User: The target is a DUF5133 domain-containing protein from Streptomyces, possibly just one domain of it: MLLPDRNTVDRLLRQYRAQERTVLARPCDLSARRRFEDTAYTLCVLMGERTAREAVHAAERHLGGSHPASRQALEGLPGA

The starting binder is an antibody Fv: VH: QVQLQESGPGLVKPSETLSLTCAVSGYSVTSYLLWGWIRQPPGKGLEWIGSILNLGRTKYNPSLKSRVTISVDTSKNQFSLKLSSVTAADTAVYYCAGLRRGSRYFDNWGQGTLVTVSS VL: QSVLTQPPSVSAAPGQKVTISCSGSSSNIEISSVSWYQQLPGTAPKKLIYDSTNRASGIPDRFSGSKSGTSATLGITGLQTGDEADYYCGTLGIPPQFVFGGGTKLEIK

Folding the sequences together gives this model.
């Protein structure tokens, strides 16, 4: 299975997460909810997943690479 | 291999509802991530009408949205288009199409069916 | 008025090369994959390029695609008379609408 362009996935996932934060901060804002749901729909199609949760997980795996230990080690490193 | 075939009346009177069915063979209609309808007026370009994601979540072209309904009948392995209140501007070749999981584009198209809106 | 802008036509001699541009926006091409479809006269559109750069199965390597920012390009080298067709770019945006370019007619002279 071919994977989407990493830059495209990264931009869309960042937008998804920013919109998620907005919806959590303003739960009665219907425009914010619609934008979030629209982004989730596009993310599902791009990642080939049927739900937003699955699509987010697929995007994270695609961006984070295949080796969890390497990713954890990188996250634990102090600044240079 | 998935094959798609449009069916329905080729002539529809103005103000009536255009109704088309896409028969899916070779795979289950549940096998694709998204099913869609695209049309092409004679001598003109492609226009997306709408799509249904995961057999339930629909999105429609804003220029048509009040007139469009897309649905899936899993028991018949089909999906359908209804476009209400048609005018001559709705005369076009209508294509059904599918988007597989992971393809990110319409990777399977029907042969198209011409629908003429005329008295 | 198509959301994605393509030149109405391009032409070249057999054996030559052409490029077809597709201009979009930050709400579609920039955040999504671009596809290209070939439509021979009297036929349904046929998948050509997906995910901006990948050829569909059975498509010769003289067809290529690229994407940069809000634009995409289809390249065709070694032109053959059988390449005469209409070419459409397409993408999924936000809001989640599938949008197509107006189409480009390729003429082989």

Where does it sit?

Reply: It covers a helical patch around target Asp38, Tyr41, Thr42 and Val45, with the N-terminal loop, Arg11 and the loop carrying Arg50 at the edges. Numbering is sequential along each chain. All structures and binding changes here come from calculation, not experiment. Each round modifies the template, meaning the best design so far.

User: What does light-chain Asp51Glu do?

Reply: Computed binding goes down. Asp51, in CDR-L2, has no steady target contact, while the longer glutamate reaches target Leu2. A carboxylate is a poor partner for leucine, which may explain the cost. The template stays.

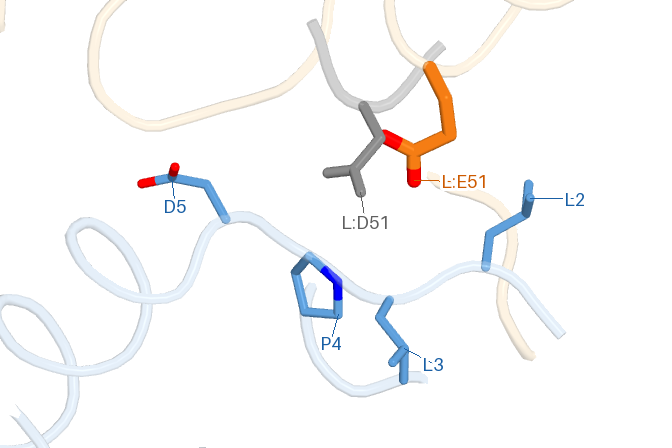
Light-chain Asp51Glu near target Leu2, Leu3, Pro4 and Asp5, with the old side chain gray, the new one orange and target residues blue. Throughout, dashed lines are the polar contacts of just the one model drawn; a bond that most other predictions lack is treated as absent in the text.

User: And light-chain Tyr50Leu?

Reply: Predicted binding is essentially unchanged. This framework tyrosine only grazes target Leu2, and leucine makes no lasting contact, so there seems little to lose. Tyr50 remains.

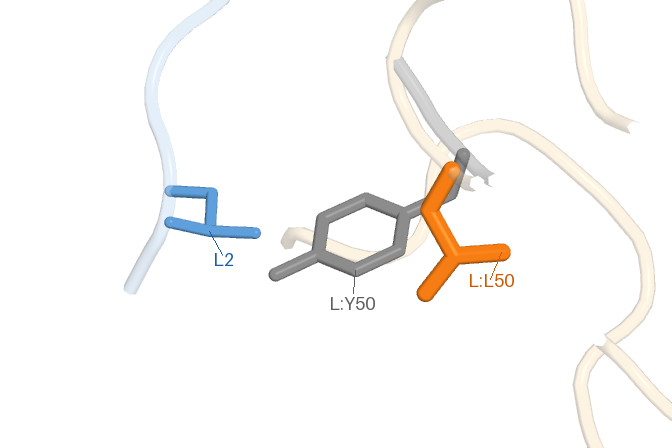
Light-chain Tyr50Leu beside target Leu2.

User: What about light-chain Ser32Arg together with Pro95Leu?

Reply: The pair is strongly disfavored by the calculation. Ser32 in CDR-L1 brushes target Thr8, and Pro95 in CDR-L3 brushes target Asp38. The variant has no reliable modelled pose, so its contacts cannot be read. Added bulk or a changed loop shape could be responsible, but neither swap can be singled out. Both are dropped.

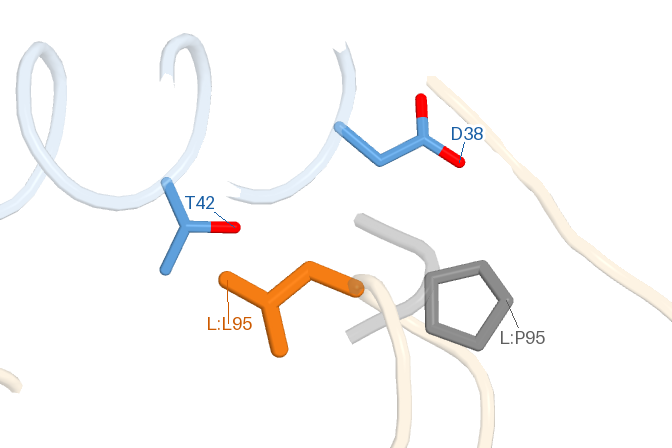
Light-chain Pro95Leu with target Asp38 and Thr42.

User: How does heavy-chain Leu53Ile fare?

Reply: It is predicted to bind worse. Leu53, in CDR-H2, rests against target Tyr41, and isoleucine adds Cys44. However, heavy-chain Asn54 loses a hydrogen bond to target Arg50, heavy-chain Arg104 leaves target Pro4, and light-chain Leu92 leaves target Thr42. Branching close to the backbone may shift the fit. The template is unchanged.

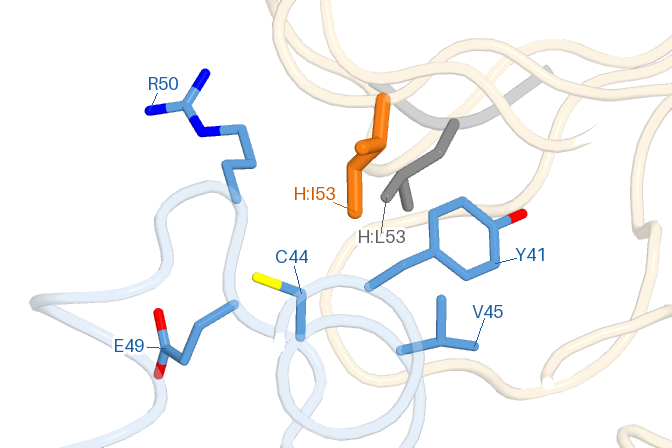
Heavy-chain Leu53Ile among target Tyr41, Cys44, Val45, Glu49 and Arg50.

User: What happens with light-chain Leu92His?

Reply: The swap is predicted to diminish binding. Leu92, in CDR-L3, lies against target Thr42 and Val45, whereas histidine keeps only Val45. Heavy-chain contacts with target Tyr41, Arg50 and Pro4 also thin out. A flat, polar ring probably suits this largely nonpolar spot less well, and leucine stays.

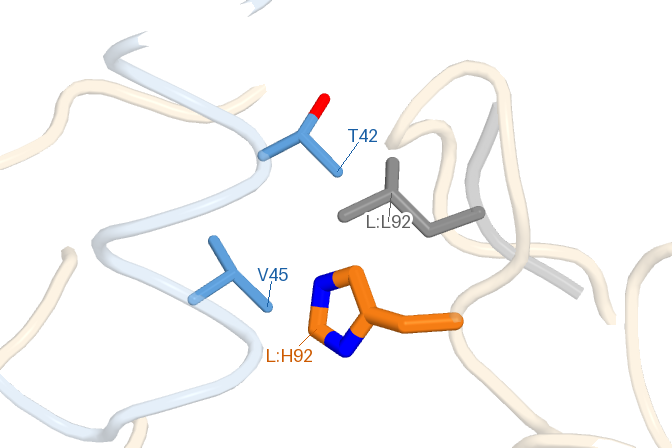
Light-chain Leu92His next to target Thr42 and Val45.

User: And heavy-chain Leu53Phe?

Reply: Computed binding goes up. Where leucine meets only target Tyr41, phenylalanine also reaches Cys44, Val45 and Arg50. Heavy-chain Leu34 loses Tyr41 and heavy-chain Asn54 loses its bond to the Arg50 backbone, but the broad ring apparently compensates by covering nonpolar surface that neither leucine nor isoleucine spans. This becomes the template.

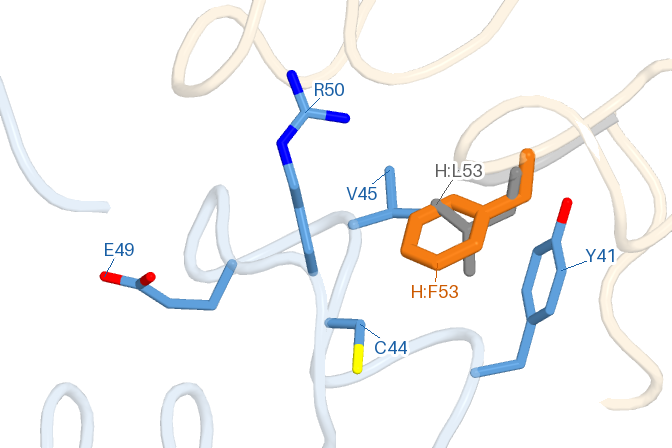
Heavy-chain Leu53Phe among target Tyr41, Cys44, Val45, Glu49 and Arg50.

User: What does light-chain Pro96Gln change?

Reply: Computed binding holds about level. Pro96, in CDR-L3, touches target Asp38 and Tyr41, while glutamine settles on neither. Light-chain Leu92 picks up target Leu46, which may offset the loss, or the proline's contacts may simply matter little. The swap is not carried forward.

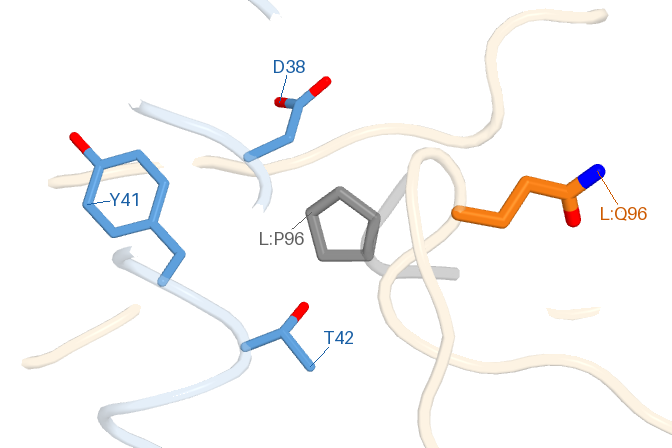
Light-chain Pro96Gln with target Asp38, Tyr41 and Thr42.

User: How about heavy-chain Arg104Phe with light-chain Ile94Leu?

Reply: This combination is predicted to boost binding. Arg104, in CDR-H3, hydrogen-bonds to the backbone of target Leu2 and Leu46 and lies against Leu3, Pro4 and Leu46. Phenylalanine gives up those bonds and nestles among Leu12, Thr42, Val45 and Leu46, a mostly hydrophobic set that suits an aromatic ring. In CDR-L3, Leu94 touches target Asp38, Thr39 and Thr42, just as isoleucine does.

Heavy-chain Leu34, Arg100 and Arg101 gain contacts with target Val45, Leu2 and Met1 respectively, while several contacts with Arg50 disappear. The larger contact change is at position 104, but neither swap is tested alone, so they share the credit. Both enter the template.

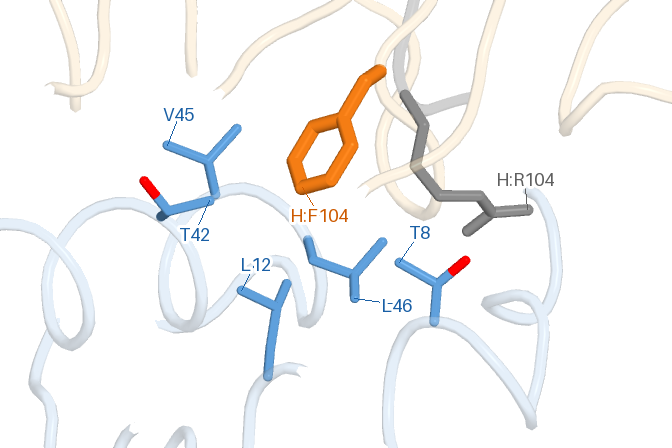
Heavy-chain Arg104Phe, with the old binder laid onto the new pose, among target Thr8, Leu12, Thr42, Val45 and Leu46.

User: What comes of heavy-chain Arg100Asn plus light-chain Pro96Glu?

Reply: Computed binding falls sharply. In the template, Arg100 in CDR-H3 leans on target Leu2, and Pro96 on Asp38 and Tyr41. The variant cannot be placed with confidence. Since glutamine is tolerated at 96, repulsion between glutamate and target Asp38 is plausible, but losing Arg100 could matter just as much. Neither swap is kept.

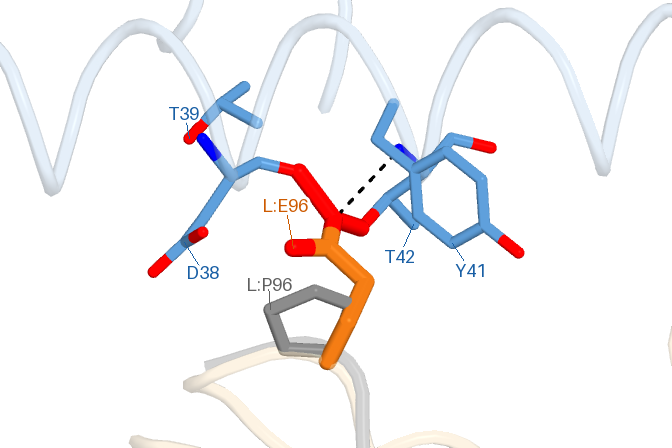
Light-chain Pro96Glu near target Asp38, Thr39, Tyr41 and Thr42.

User: And light-chain Leu94Lys?

Reply: The calculation disfavors it. Leucine sits on target Asp38, Thr39 and Thr42, while lysine merely skims Gln15 and forms no salt bridge with Asp38. Heavy-chain Lys59 does bridge to Asp38, but heavy-chain Phe104 loses target Leu12. The position seems to prefer a nonpolar side chain, so Leu94 stays.

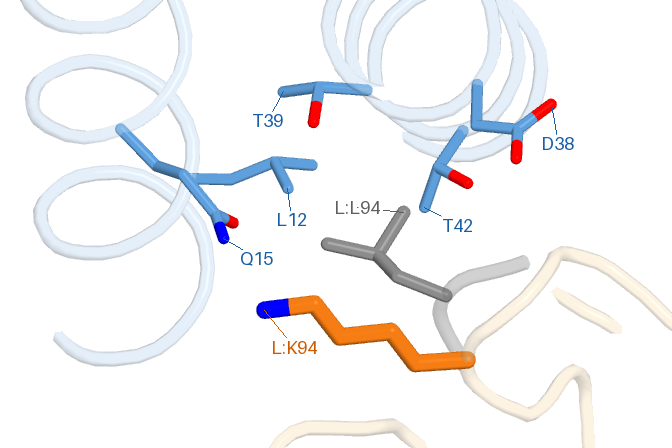
Light-chain Leu94Lys with target Leu12, Gln15, Asp38, Thr39 and Thr42.

User: What about heavy-chain Leu34Val?

Reply: That variant is predicted to bind worse. Either residue at this CDR-H1 position touches target Val45. Contacts with target Gly48 and Arg50 are gained, while light-chain Leu94 loses Thr39. These shifts do not clearly explain the result, though the shorter valine may fill the space less well. The template keeps leucine.

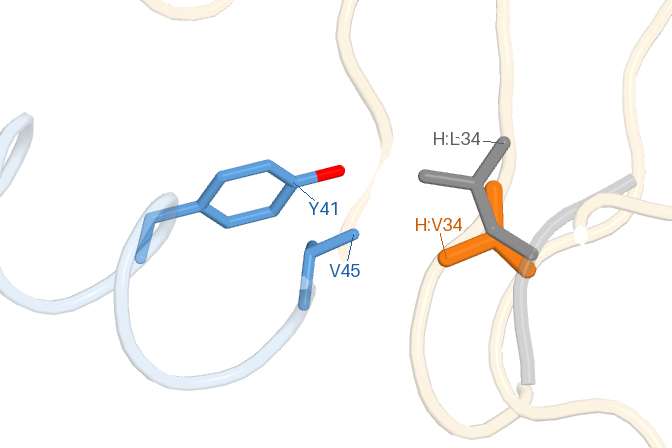
Heavy-chain Leu34Val beside target Tyr41 and Val45.

User: How does light-chain Pro95Ile do?

Reply: It is predicted to diminish binding greatly. Pro95 makes only glancing contact with target Asp38, yet with isoleucine no dependable pose emerges. Proline restricts the backbone, so it probably shapes CDR-L3 and positions Leu92 and Leu94. That would also fit the earlier round containing Pro95Leu. Proline is retained.

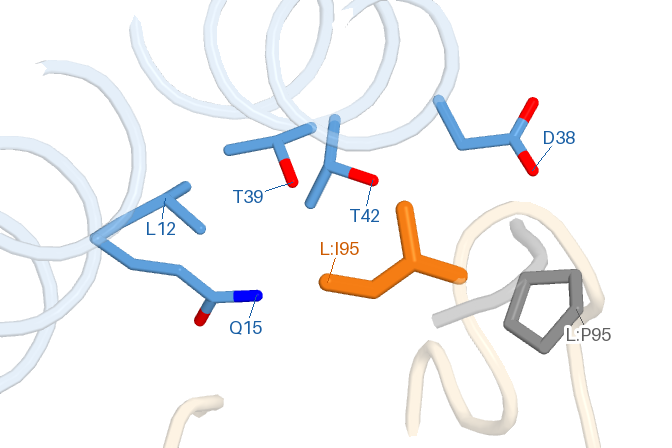
Light-chain Pro95Ile with target Leu12, Gln15, Asp38, Thr39 and Thr42.

User: And heavy-chain Asn54Asp with light-chain Ile31Val?

Reply: Predicted binding hardly moves. In CDR-H2, aspartate turns the hydrogen bond with target Arg50 into a salt bridge. In CDR-L1, valine still touches target Arg11 and Leu12 but loses isoleucine's contact with Gln15 and its backbone hydrogen bond to Arg11. A gain and a loss may cancel, or both may be small. The template stands.

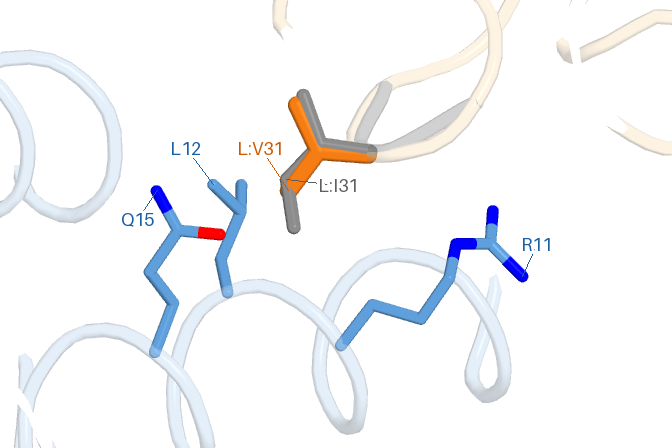
Light-chain Ile31Val against target Arg11, Leu12 and Gln15.

User: What do heavy-chain Phe53Leu and Gly102Gln do together?

Reply: They are heavily disfavored by the calculation. Returning to leucine gives up target Cys44 and Val45, leaving Tyr41. Gly102, in CDR-H3, lies lightly against target Leu2 through Asp5 and Leu46. Glutamine instead meets Pro4 and Met47 and hydrogen-bonds to the Met47 backbone, while heavy-chain Arg100 and Arg101 lose target Leu2 and Met1. The earlier comparison at 53 suggests that leucine accounts for some of the cost, and glutamine may also push the loop aside. Both are discarded.

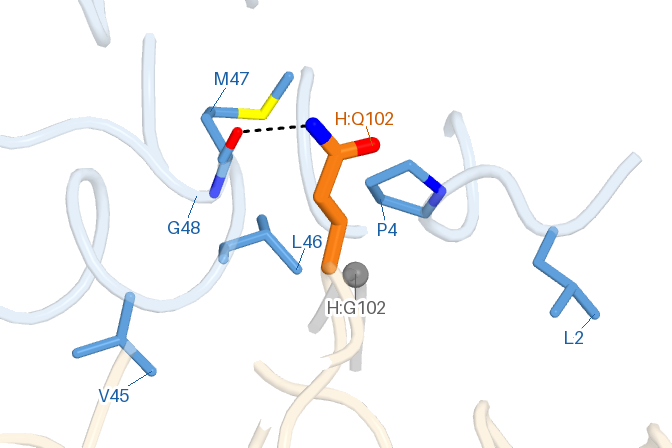
Heavy-chain Gly102Gln among target Leu2, Pro4, Val45, Leu46, Met47 and Gly48.

User: And heavy-chain Ser103Ile with light-chain Pro96Ala?

Reply: Computed binding drops. Ser103, in CDR-H3, brushes target Leu2 and Leu46, and isoleucine finds no steady partner. Alanine preserves the proline's contacts with target Asp38 and Tyr41. Heavy-chain Leu34, Arg100 and Phe104 lose target Val45, Leu2 and Leu12 respectively, although contacts with Arg50 and Asp38 return. CDR-H3 may be displaced, but the swaps cannot be separated, and neither is adopted.

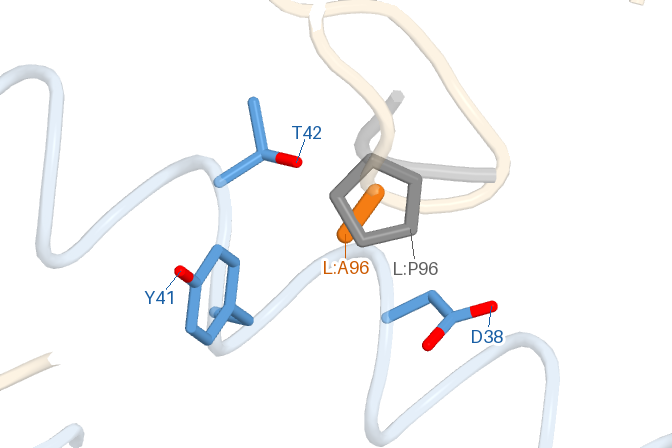
Light-chain Pro96Ala with target Asp38, Tyr41 and Thr42.

User: Which design is best overall?

Reply: The one carrying heavy-chain Leu53Phe and Arg104Phe with light-chain Ile94Leu. It is predicted to bind far better than the start, with a confidently modelled interface.

Its sequences are: VH: QVQLQESGPGLVKPSETLSLTCAVSGYSVTSYLLWGWIRQPPGKGLEWIGSIFNLGRTKYNPSLKSRVTISVDTSKNQFSLKLSSVTAADTAVYYCAGLRRGSFYFDNWGQGTLVTVSS VL: QSVLTQPPSVSAAPGQKVTISCSGSSSNIEISSVSWYQQLPGTAPKKLIYDSTNRASGIPDRFSGSKSGTSATLGITGLQTGDEADYYCGTLGLPPQFVFGGGTKLEIK

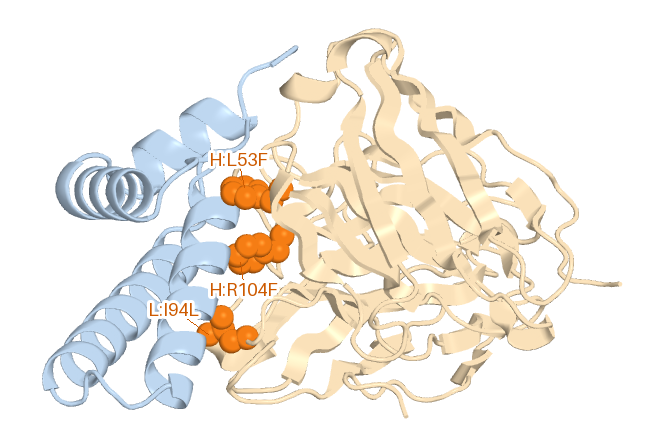
The whole final complex, with the target pale blue, the binder pale orange and side chains that differ from the start as orange spheres.

User: So what does this target want from a binder?

Reply: The predictions favor nonpolar coverage of the helical patch around target Val45. That means an aromatic ring at heavy-chain 53 over Tyr41, Cys44 and Val45, and leucines at heavy-chain 34 and light-chain 92 against Val45. They also favor heavy-chain Phe104 among target Leu12, Thr42, Val45 and Leu46, paired with light-chain Leu94 along Asp38, Thr39 and Thr42. At the edges, the best design keeps heavy-chain Asn54 on target Arg50, heavy-chain Arg100 and Arg101 on the N-terminus, and CDR-L1 on Arg11.

The calculations argue against histidine at light-chain 92, lysine at light-chain 94, glutamate at light-chain 51, and replacing light-chain Pro95, which matters despite its slight contact. Bulk at heavy-chain 102 or 103 and an acid at light-chain 96 are suspect, though seen only in paired swaps. Extra salt bridges at the rim do not by themselves signal better predicted binding when the central packing suffers.